# Editing a minibinder against a Myxococcia Rieske domain-containing protein

The surface this binder covers, on a Rieske domain-containing protein from Myxococcia, is part strand and part loop. The strands present a glutamate and an arginine, while the loops offer histidines, prolines, a methionine and exposed backbone. Every structure and effect described here comes from computational prediction, and none has been measured.

Target sequence: MAEKRTEALRWVEIPIALPPSGRTETFSLGDLELLLCNASGTPYIVRDECPHVRTSMKGGVIRGTILECPLHGGLMDLRDGSPKGMPIRSSGTCFRVRAQGDRWQVGLPL

Starting binder, 67 residues: LLELLNLIMEFIRKQPFSKEELEYIEELYNRVIELGESGISEEEFDEEVRRKIRQIISFYLYIKANQ

The binder docks through its second and third helices. Its Arg31, Lys52 and Gln55 gather around target Glu68, while its Tyr24, Phe59 and Tyr62 meet the loop carrying target His72. Each round edits the parent sequence, meaning the best design so far.

## Round 1: Y24M+K52F+Q55R

Introduced into this binder, Y24M+K52F+Q55R is a predicted setback for binding. In the parent sequence, Tyr24 hydrogen-bonds to the backbone of target His72, while Lys52 and Gln55 engage target Glu68. Methionine lacks the hydroxyl and phenylalanine the charge, so lost polar pairing is a plausible cause. The variant cannot be placed reliably, leaving its own contacts unknown, and it is dropped.

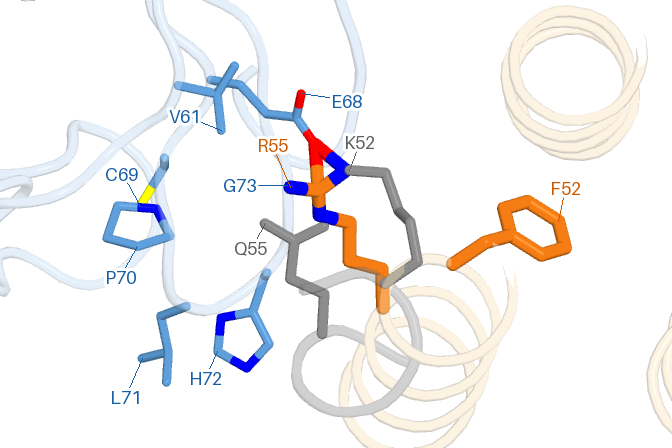
Q55R and K52F near target Glu68, Cys69, Pro70 and His72, with old side chains gray, new ones orange and target residues blue. Only one of the repeated predictions is pictured each time, with dashes for its possible hydrogen bonds; the text follows the consensus of the predictions, so the two can differ.

## Round 2: L28M+V49I+F59W

Relative to the parent sequence, L28M+V49I+F59W weakens the modelled association. Binder Phe59 rests against target His72, whereas binder Leu28 only grazes that loop and Val49 makes no lasting contact. Tryptophan's larger ring may fit poorly beside the histidine, or the other edits may disturb helix packing. The docking is too uncertain to tell, and nothing is kept.

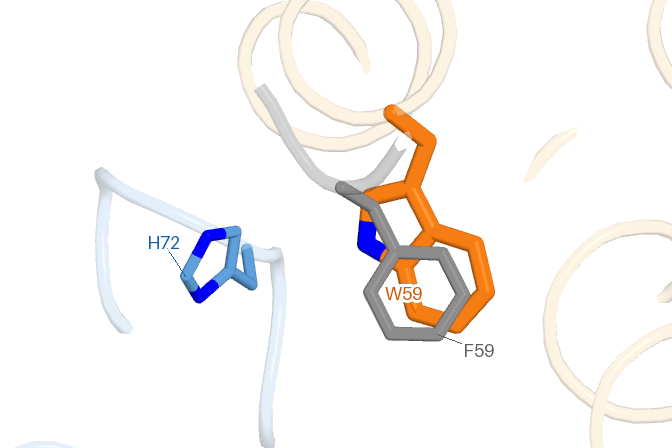
F59W beside target His72, overlaid on the parent's pose.

## Round 3: E20F+E27W+Q55L

It would seem that E20F+E27W+Q55L leaves predicted affinity lower. Binder Glu20 lies against target Met86, and binder Glu27 has no consistent partner. Binder Gln55 hydrogen-bonds to target Glu68 and the backbone of Cys69 and Pro70. Leucine cannot make those bonds, which may be why no clear binding mode emerges. The parent sequence stays.

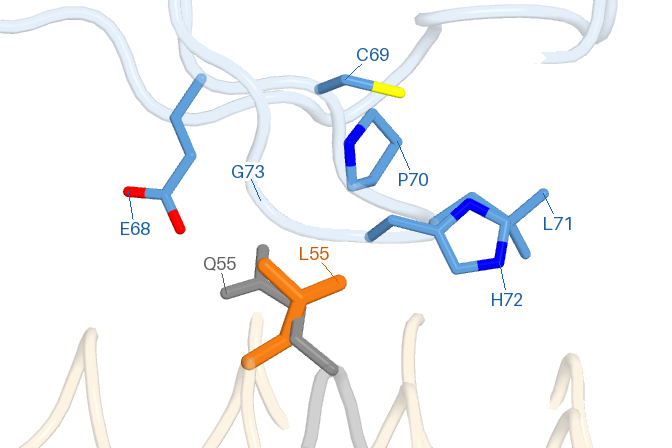
Q55L with the target stretch from Glu68 to Gly73.

## Round 4: R31W+E48H+S58R

In the R31W+E48H+S58R variant, computed binding is weaker than in the parent sequence. Binder Arg31 and Glu48 form salt bridges with target Glu68 and Arg63, respectively, and their replacements probably give up this charge matching. Binder Ser58, which just brushes target Leu71 and His72, also becomes much bulkier. The resulting complex is poorly defined, and the edits are discarded.

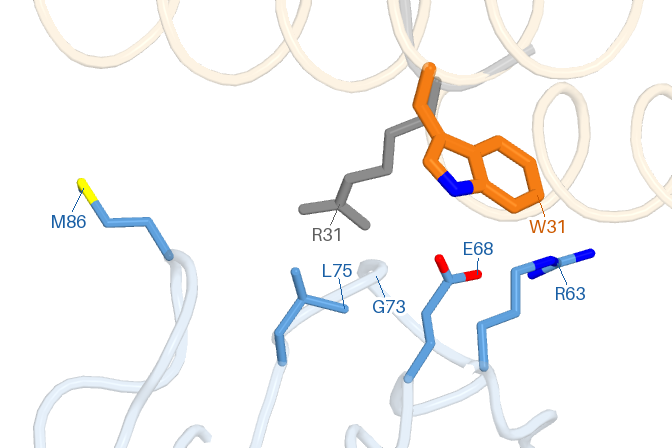
R31W on the parent's pose, near target Glu68, Gly73 and Leu75.

## Round 5: R31V+L35E+F59I

Here R31V+L35E+F59I is examined, and predicted binding is diminished. Valine cannot reproduce binder Arg31's salt bridge to target Glu68 or its hydrogen bond to the Gly73 backbone. Isoleucine removes the flat ring lying on target His72. Glutamate at binder position 35 could in principle attract nearby target Arg63, but there is no trustworthy geometry to show it. None is retained.

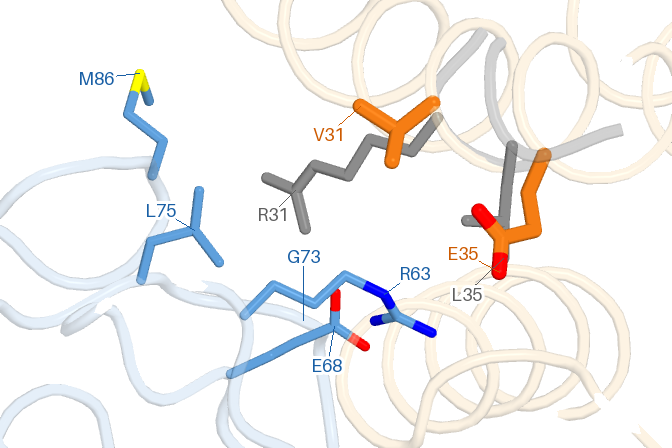
R31V and L35E on the parent's pose, near target Arg63, Glu68 and Gly73.

## Round 6: E20S+L28N+Y62R

Introducing E20S+L28N+Y62R sets modelled binding back. Binder Tyr62, late in the third helix, covers target His52, Val53 and His72, and a flexible, charged arginine may replace that broad ring poorly. The other edits shorten the side chain touching target Met86 and make binder position 28 polar. Where the variant sits is unresolved, and the parent sequence stands.

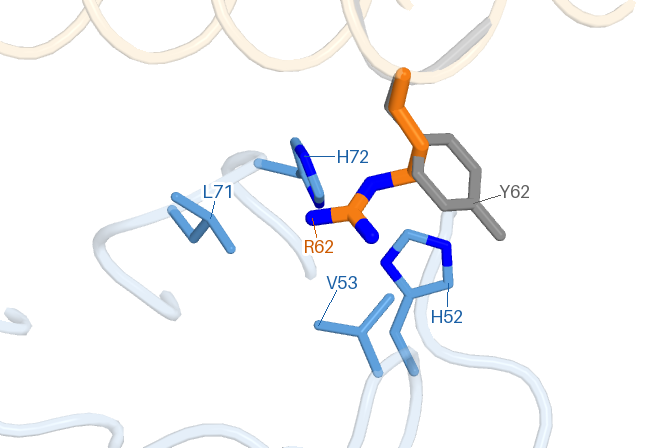
Y62R superimposed on the parent's pose, with target His52, Val53 and His72.

## Round 7: L28M+E44Q+K52Y

Compared with the parent sequence, L28M+E44Q+K52Y loosens the predicted association. Binder Leu28 is marginal to the interface and Glu44 has no regular contact, so the clearest loss is Lys52's salt bridge with target Glu68. Tyrosine offers no positive charge in return. That explanation is tentative, since the edits come together and the new contacts are unknown. They are set aside.

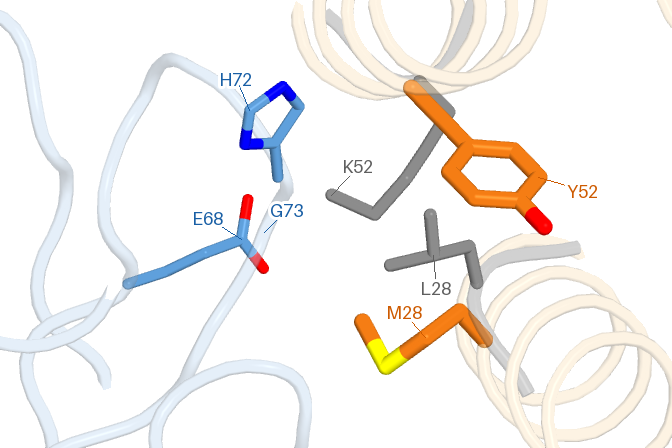
K52Y and L28M on the parent's pose, with target Glu68, His72 and Gly73.

## Round 8: R31Q+L35D+E48K

R31Q+L35D+E48K appears to leave computed affinity lower. Glutamine at binder position 31 can still donate hydrogen bonds, but lacks arginine's reach and charge for target Glu68. Lysine at binder position 48 could turn an attraction to target Arg63 into repulsion. No dependable arrangement is available to check either idea, and the parent sequence is unchanged.

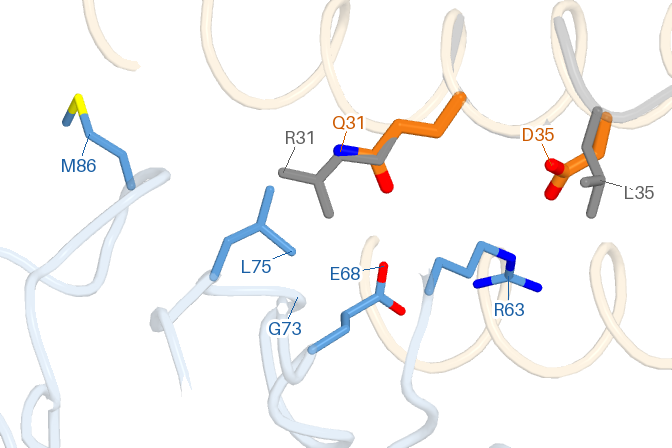
R31Q and L35D overlaid on the parent's pose, near target Arg63, Glu68 and Leu75.

## Round 9: L28D+R51Y+F59N

With L28D+R51Y+F59N, the hold on the target is predicted to be weaker than the parent's. Binder Arg51 leans on target Val61 but sits near the like-charged Arg63, so tyrosine might ease some repulsion. Any such benefit may be outweighed by losing the ring on target His72 and putting a charge in place of binder Leu28. The variant has no settled placement and is not kept.

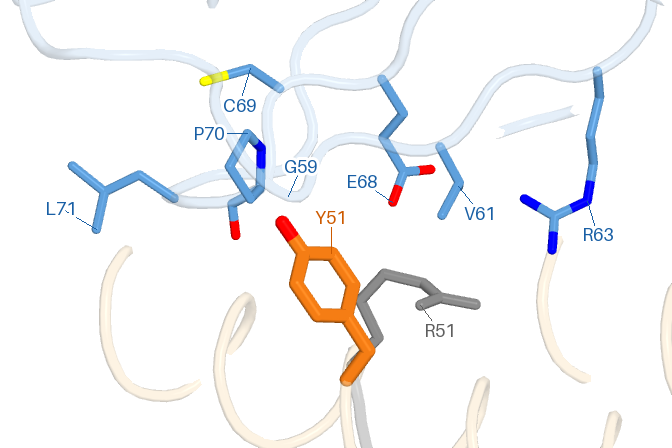
R51Y on the parent's pose, with target residues including Val61, Arg63 and Glu68.

## Round 10: R31A+E44M+R54K

This round examines R31A+E44M+R54K, which reduces expected binding. Alanine removes nearly all of the side chain that reaches target Glu68, Gly73 and Leu75. Binder Glu44 has no steady partner and Arg54 only skims target Leu71, making R31A the likeliest cause, though it is not tested alone. The binding geometry is uncertain, and the edits go no further.

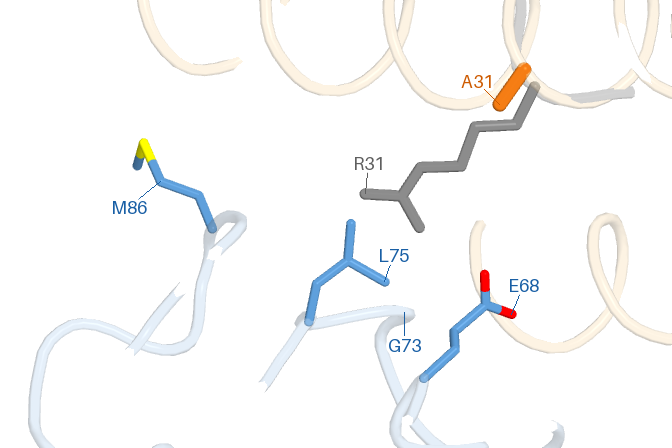
R31A laid onto the parent's pose, with target Glu68, Gly73, Leu75 and Met86.

## Round 11: Y24V+R31V+R51Y

In this binder, Y24V+R31V+R51Y is a setback for computed binding. Binder Tyr24 lies across target Met86 and Pro87, and both it and binder Arg31 hydrogen-bond to target backbone. Short, nonpolar valines cannot do that and are also less suited to a helix. With no credible docking, the tyrosine's effect near target Val61 is unreadable. The parent sequence continues.

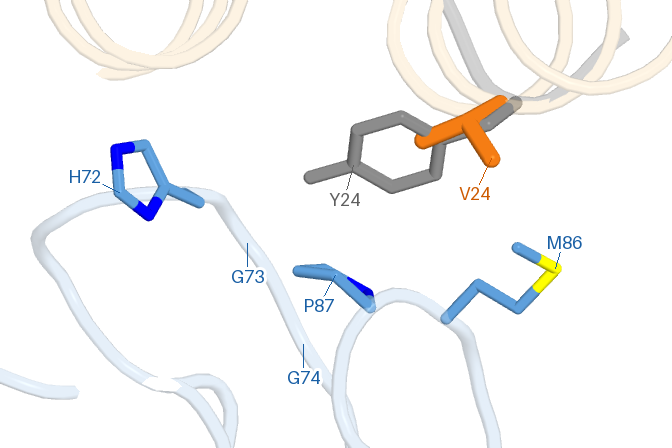
Y24V on the parent's pose, facing target His72, Gly73, Gly74, Met86 and Pro87.

## Round 12: E20K+E48F+Y62Q

Against the parent sequence, E20K+E48F+Y62Q weakens the predicted association. Phenylalanine cannot keep binder Glu48's salt bridge to target Arg63, and glutamine offers less surface than tyrosine to target His52, Val53 and His72. The binder's charge beside target Met86 also reverses. Any of these could contribute, as the new interface is unresolved, and all are dropped.

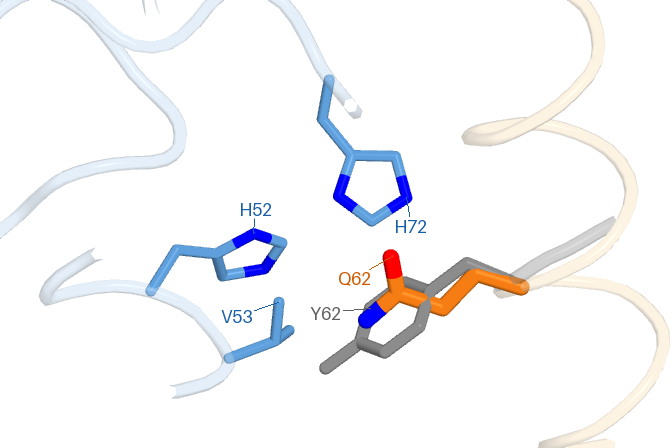
Y62Q overlaid on the parent's pose, with target His52, Val53 and His72.

## Round 13: E48D+F59M+Y62N

It would seem that E48D+F59M+Y62N lowers modelled affinity. Binder Phe59 and Tyr62 both lose the rings they set against target His72, probably leaving it poorly covered. Aspartate preserves the charge facing target Arg63 but has a shorter reach. The variant finds no convincing orientation, so these remain inferences, and the parent sequence is retained.

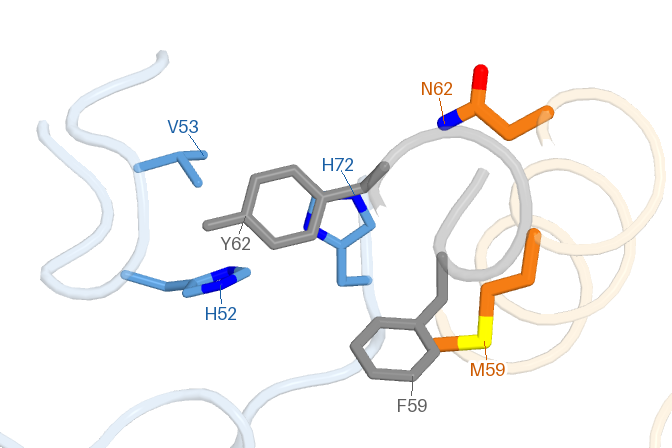
Y62N and F59M on the parent's pose, beside target His52, Val53 and His72.

## Round 14: Y24I+R31L+L35W

In the Y24I+R31L+L35W variant, predicted binding is weaker than in the parent sequence. The new second-helix side chains are hydrophobic, but those at positions 24 and 31 cannot hydrogen-bond to the backbone of target His72 and Gly73 or pair with Glu68. Extra bulk near target Arg63 apparently does not compensate. The actual contacts are undetermined, and the edits are left behind.

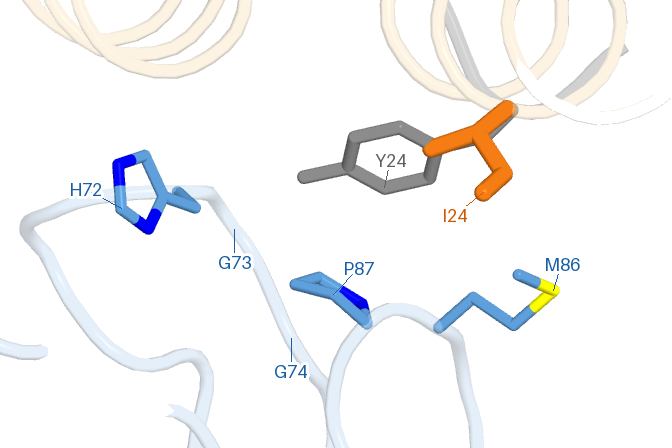
Y24I superimposed on the parent's pose, near target His72, Met86 and Pro87.

## Round 15: I57V+S58N+F59Y

Here I57V+S58N+F59Y is examined, and predicted binding is greatly enhanced. Where binder Ser58 hardly reaches the target, the longer Asn58 rests on target Leu71 and hydrogen-bonds to its backbone. Binder Tyr59 keeps a ring on target His72 and now also reaches Pro87. Binder position 57 has no persistent contact before or after.

The gain plausibly comes from extending the loop contacts while preserving the existing ones, though no single edit can be credited. This variant becomes the parent sequence. In it, binder Tyr24 also hydrogen-bonds to the backbone of target Gly73 and Gly74, and binder Tyr62 to target His52.

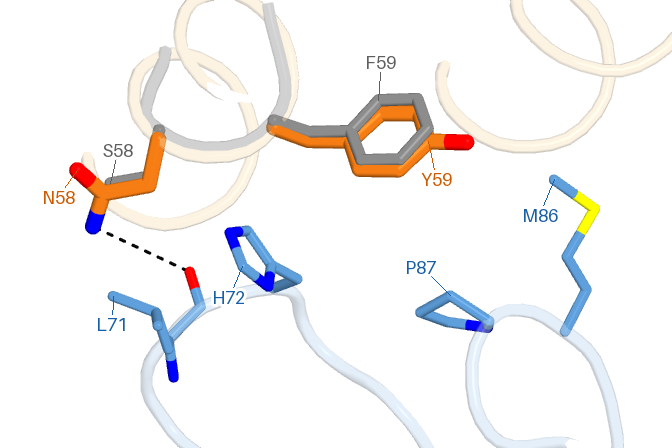
F59Y and S58N with target Leu71, His72, Met86 and Pro87.

## Round 16: Y24T+E48D+R51I

Introduced into the new parent sequence, Y24T+E48D+R51I is a large predicted setback. Threonine has a hydroxyl, but is probably too short to inherit binder Tyr24's bonds to the target backbone from His72 to Gly74. The other edits shorten the acid paired with target Arg63 and change the side chain on target Val61. No reliable complex results, and the edits are rejected.

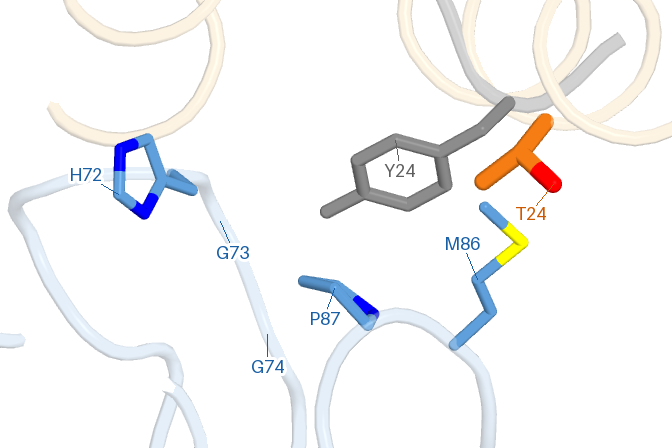
Y24T on the parent's pose, with target His72, Gly73, Gly74, Met86 and Pro87.

## Round 17: E20D+Y59K+Y62R

Relative to the parent sequence, E20D+Y59K+Y62R sharply weakens the computed association. Binder Tyr59 and Tyr62 together cover target His52, Val53, His72 and Pro87. Neighbouring positive side chains probably suit this patch poorly and may repel each other. Shortening binder Glu20 could also strain its salt bridge with target Arg89 in this parent. The variant's position is unclear, and it is not carried forward.

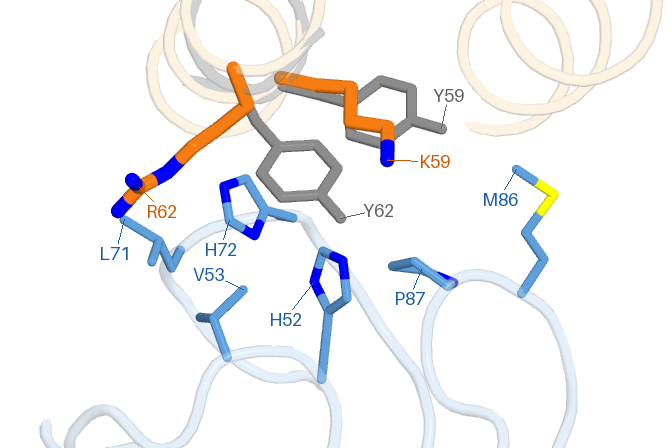
Y62R and Y59K overlaid on the parent's pose, near target His52, Val53, His72 and Pro87.

## Round 18: E47L+K52E+Q55S

E47L+K52E+Q55S seems to leave predicted affinity far lower. Binder Glu47 has no stable contact in the parent sequence, but Lys52 and Gln55 both hold target Glu68. Glutamate would confront that acid with its own charge, and serine probably falls short of both it and the target's Cys69 backbone. The modelling gives no firm placement to confirm this, and the parent sequence stays.

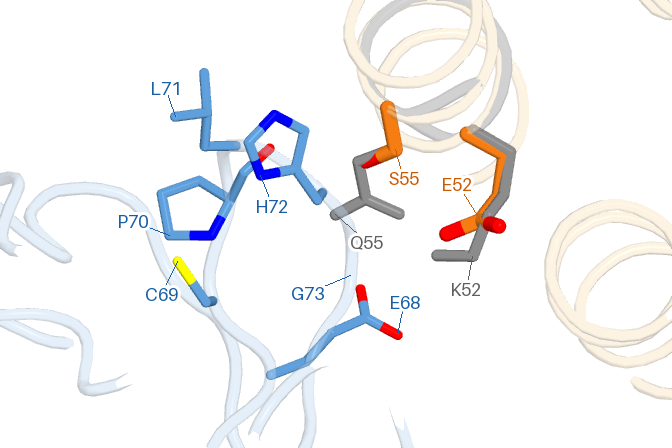
Q55S and K52E on the parent's pose, along target Glu68 to Gly73.

## Round 19: L4R+E21H+V32A

In the L4R+E21H+V32A variant, modelled binding is stronger than in the parent sequence. Binder positions 4, in the first helix, and 32, in the second, make no sustained target contact before or after. Binder His21 just grazes target Met86, where the glutamate has no steady contact. These contacts do not explain the gain, which may be indirect. All three edits are kept.

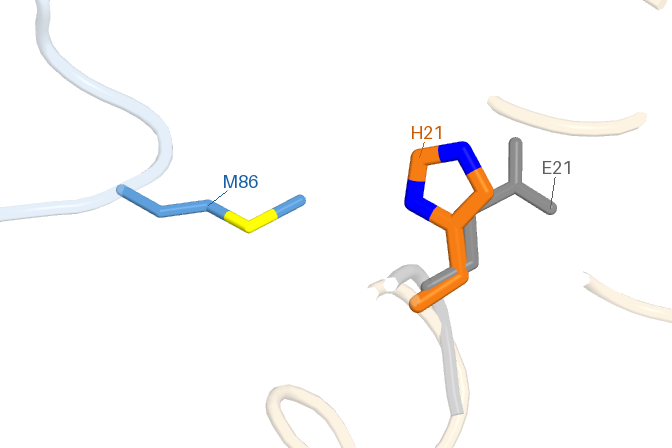
E21H beside target Met86.

## The resulting design: L4R+E21H+V32A+I57V+S58N+F59Y

The best design combines rounds 15 and 19. Its interface is modelled with confidence, and it is predicted to bind far better than the starting binder.

Final sequence: LLERLNLIMEFIRKQPFSKEHLEYIEELYNRAIELGESGISEEEFDEEVRRKIRQIVNYYLYIKANQ

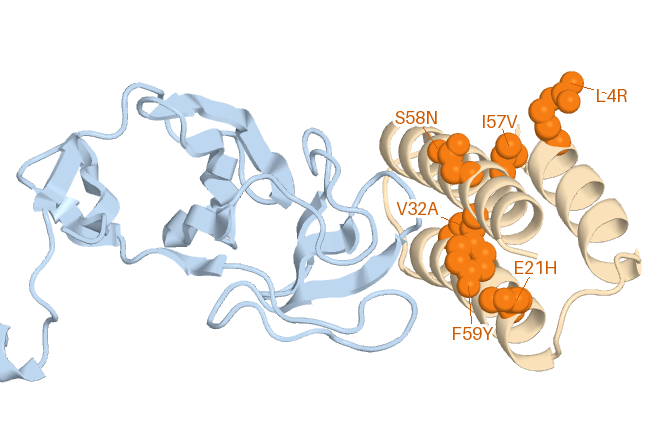
The whole final complex, with the target pale blue, the binder pale orange and side chains that differ from the start as orange spheres.

## What this target wants from a binder

On the target's loops, the predictions favor rings and amides that combine packing with hydrogen bonding. Binder Tyr24 covers target Met86 and Pro87 while bonding to the backbone from His72 to Gly74. Binder Tyr59 and Tyr62 flank target His72, and binder Asn58 reaches the backbone of target Leu71.

On the strands, they favor long, complementary polar side chains: binder Arg31, Lys52 and Gln55 around target Glu68, and binder Glu48 opposite target Arg63. In the final model, binder Glu47 also pairs with target Arg23, while binder Arg51 stays on target Val61 despite nearby positive charges.

The predictions disfavor variants that shorten these side chains, reverse their charges, swap the polar ones for hydrophobic ones or replace the rings with nonaromatic residues. A bigger ring is no guarantee either, since the variant with tryptophan at binder position 59 fares worse. Because every round changes several residues together, these preferences describe combinations more securely than any single position.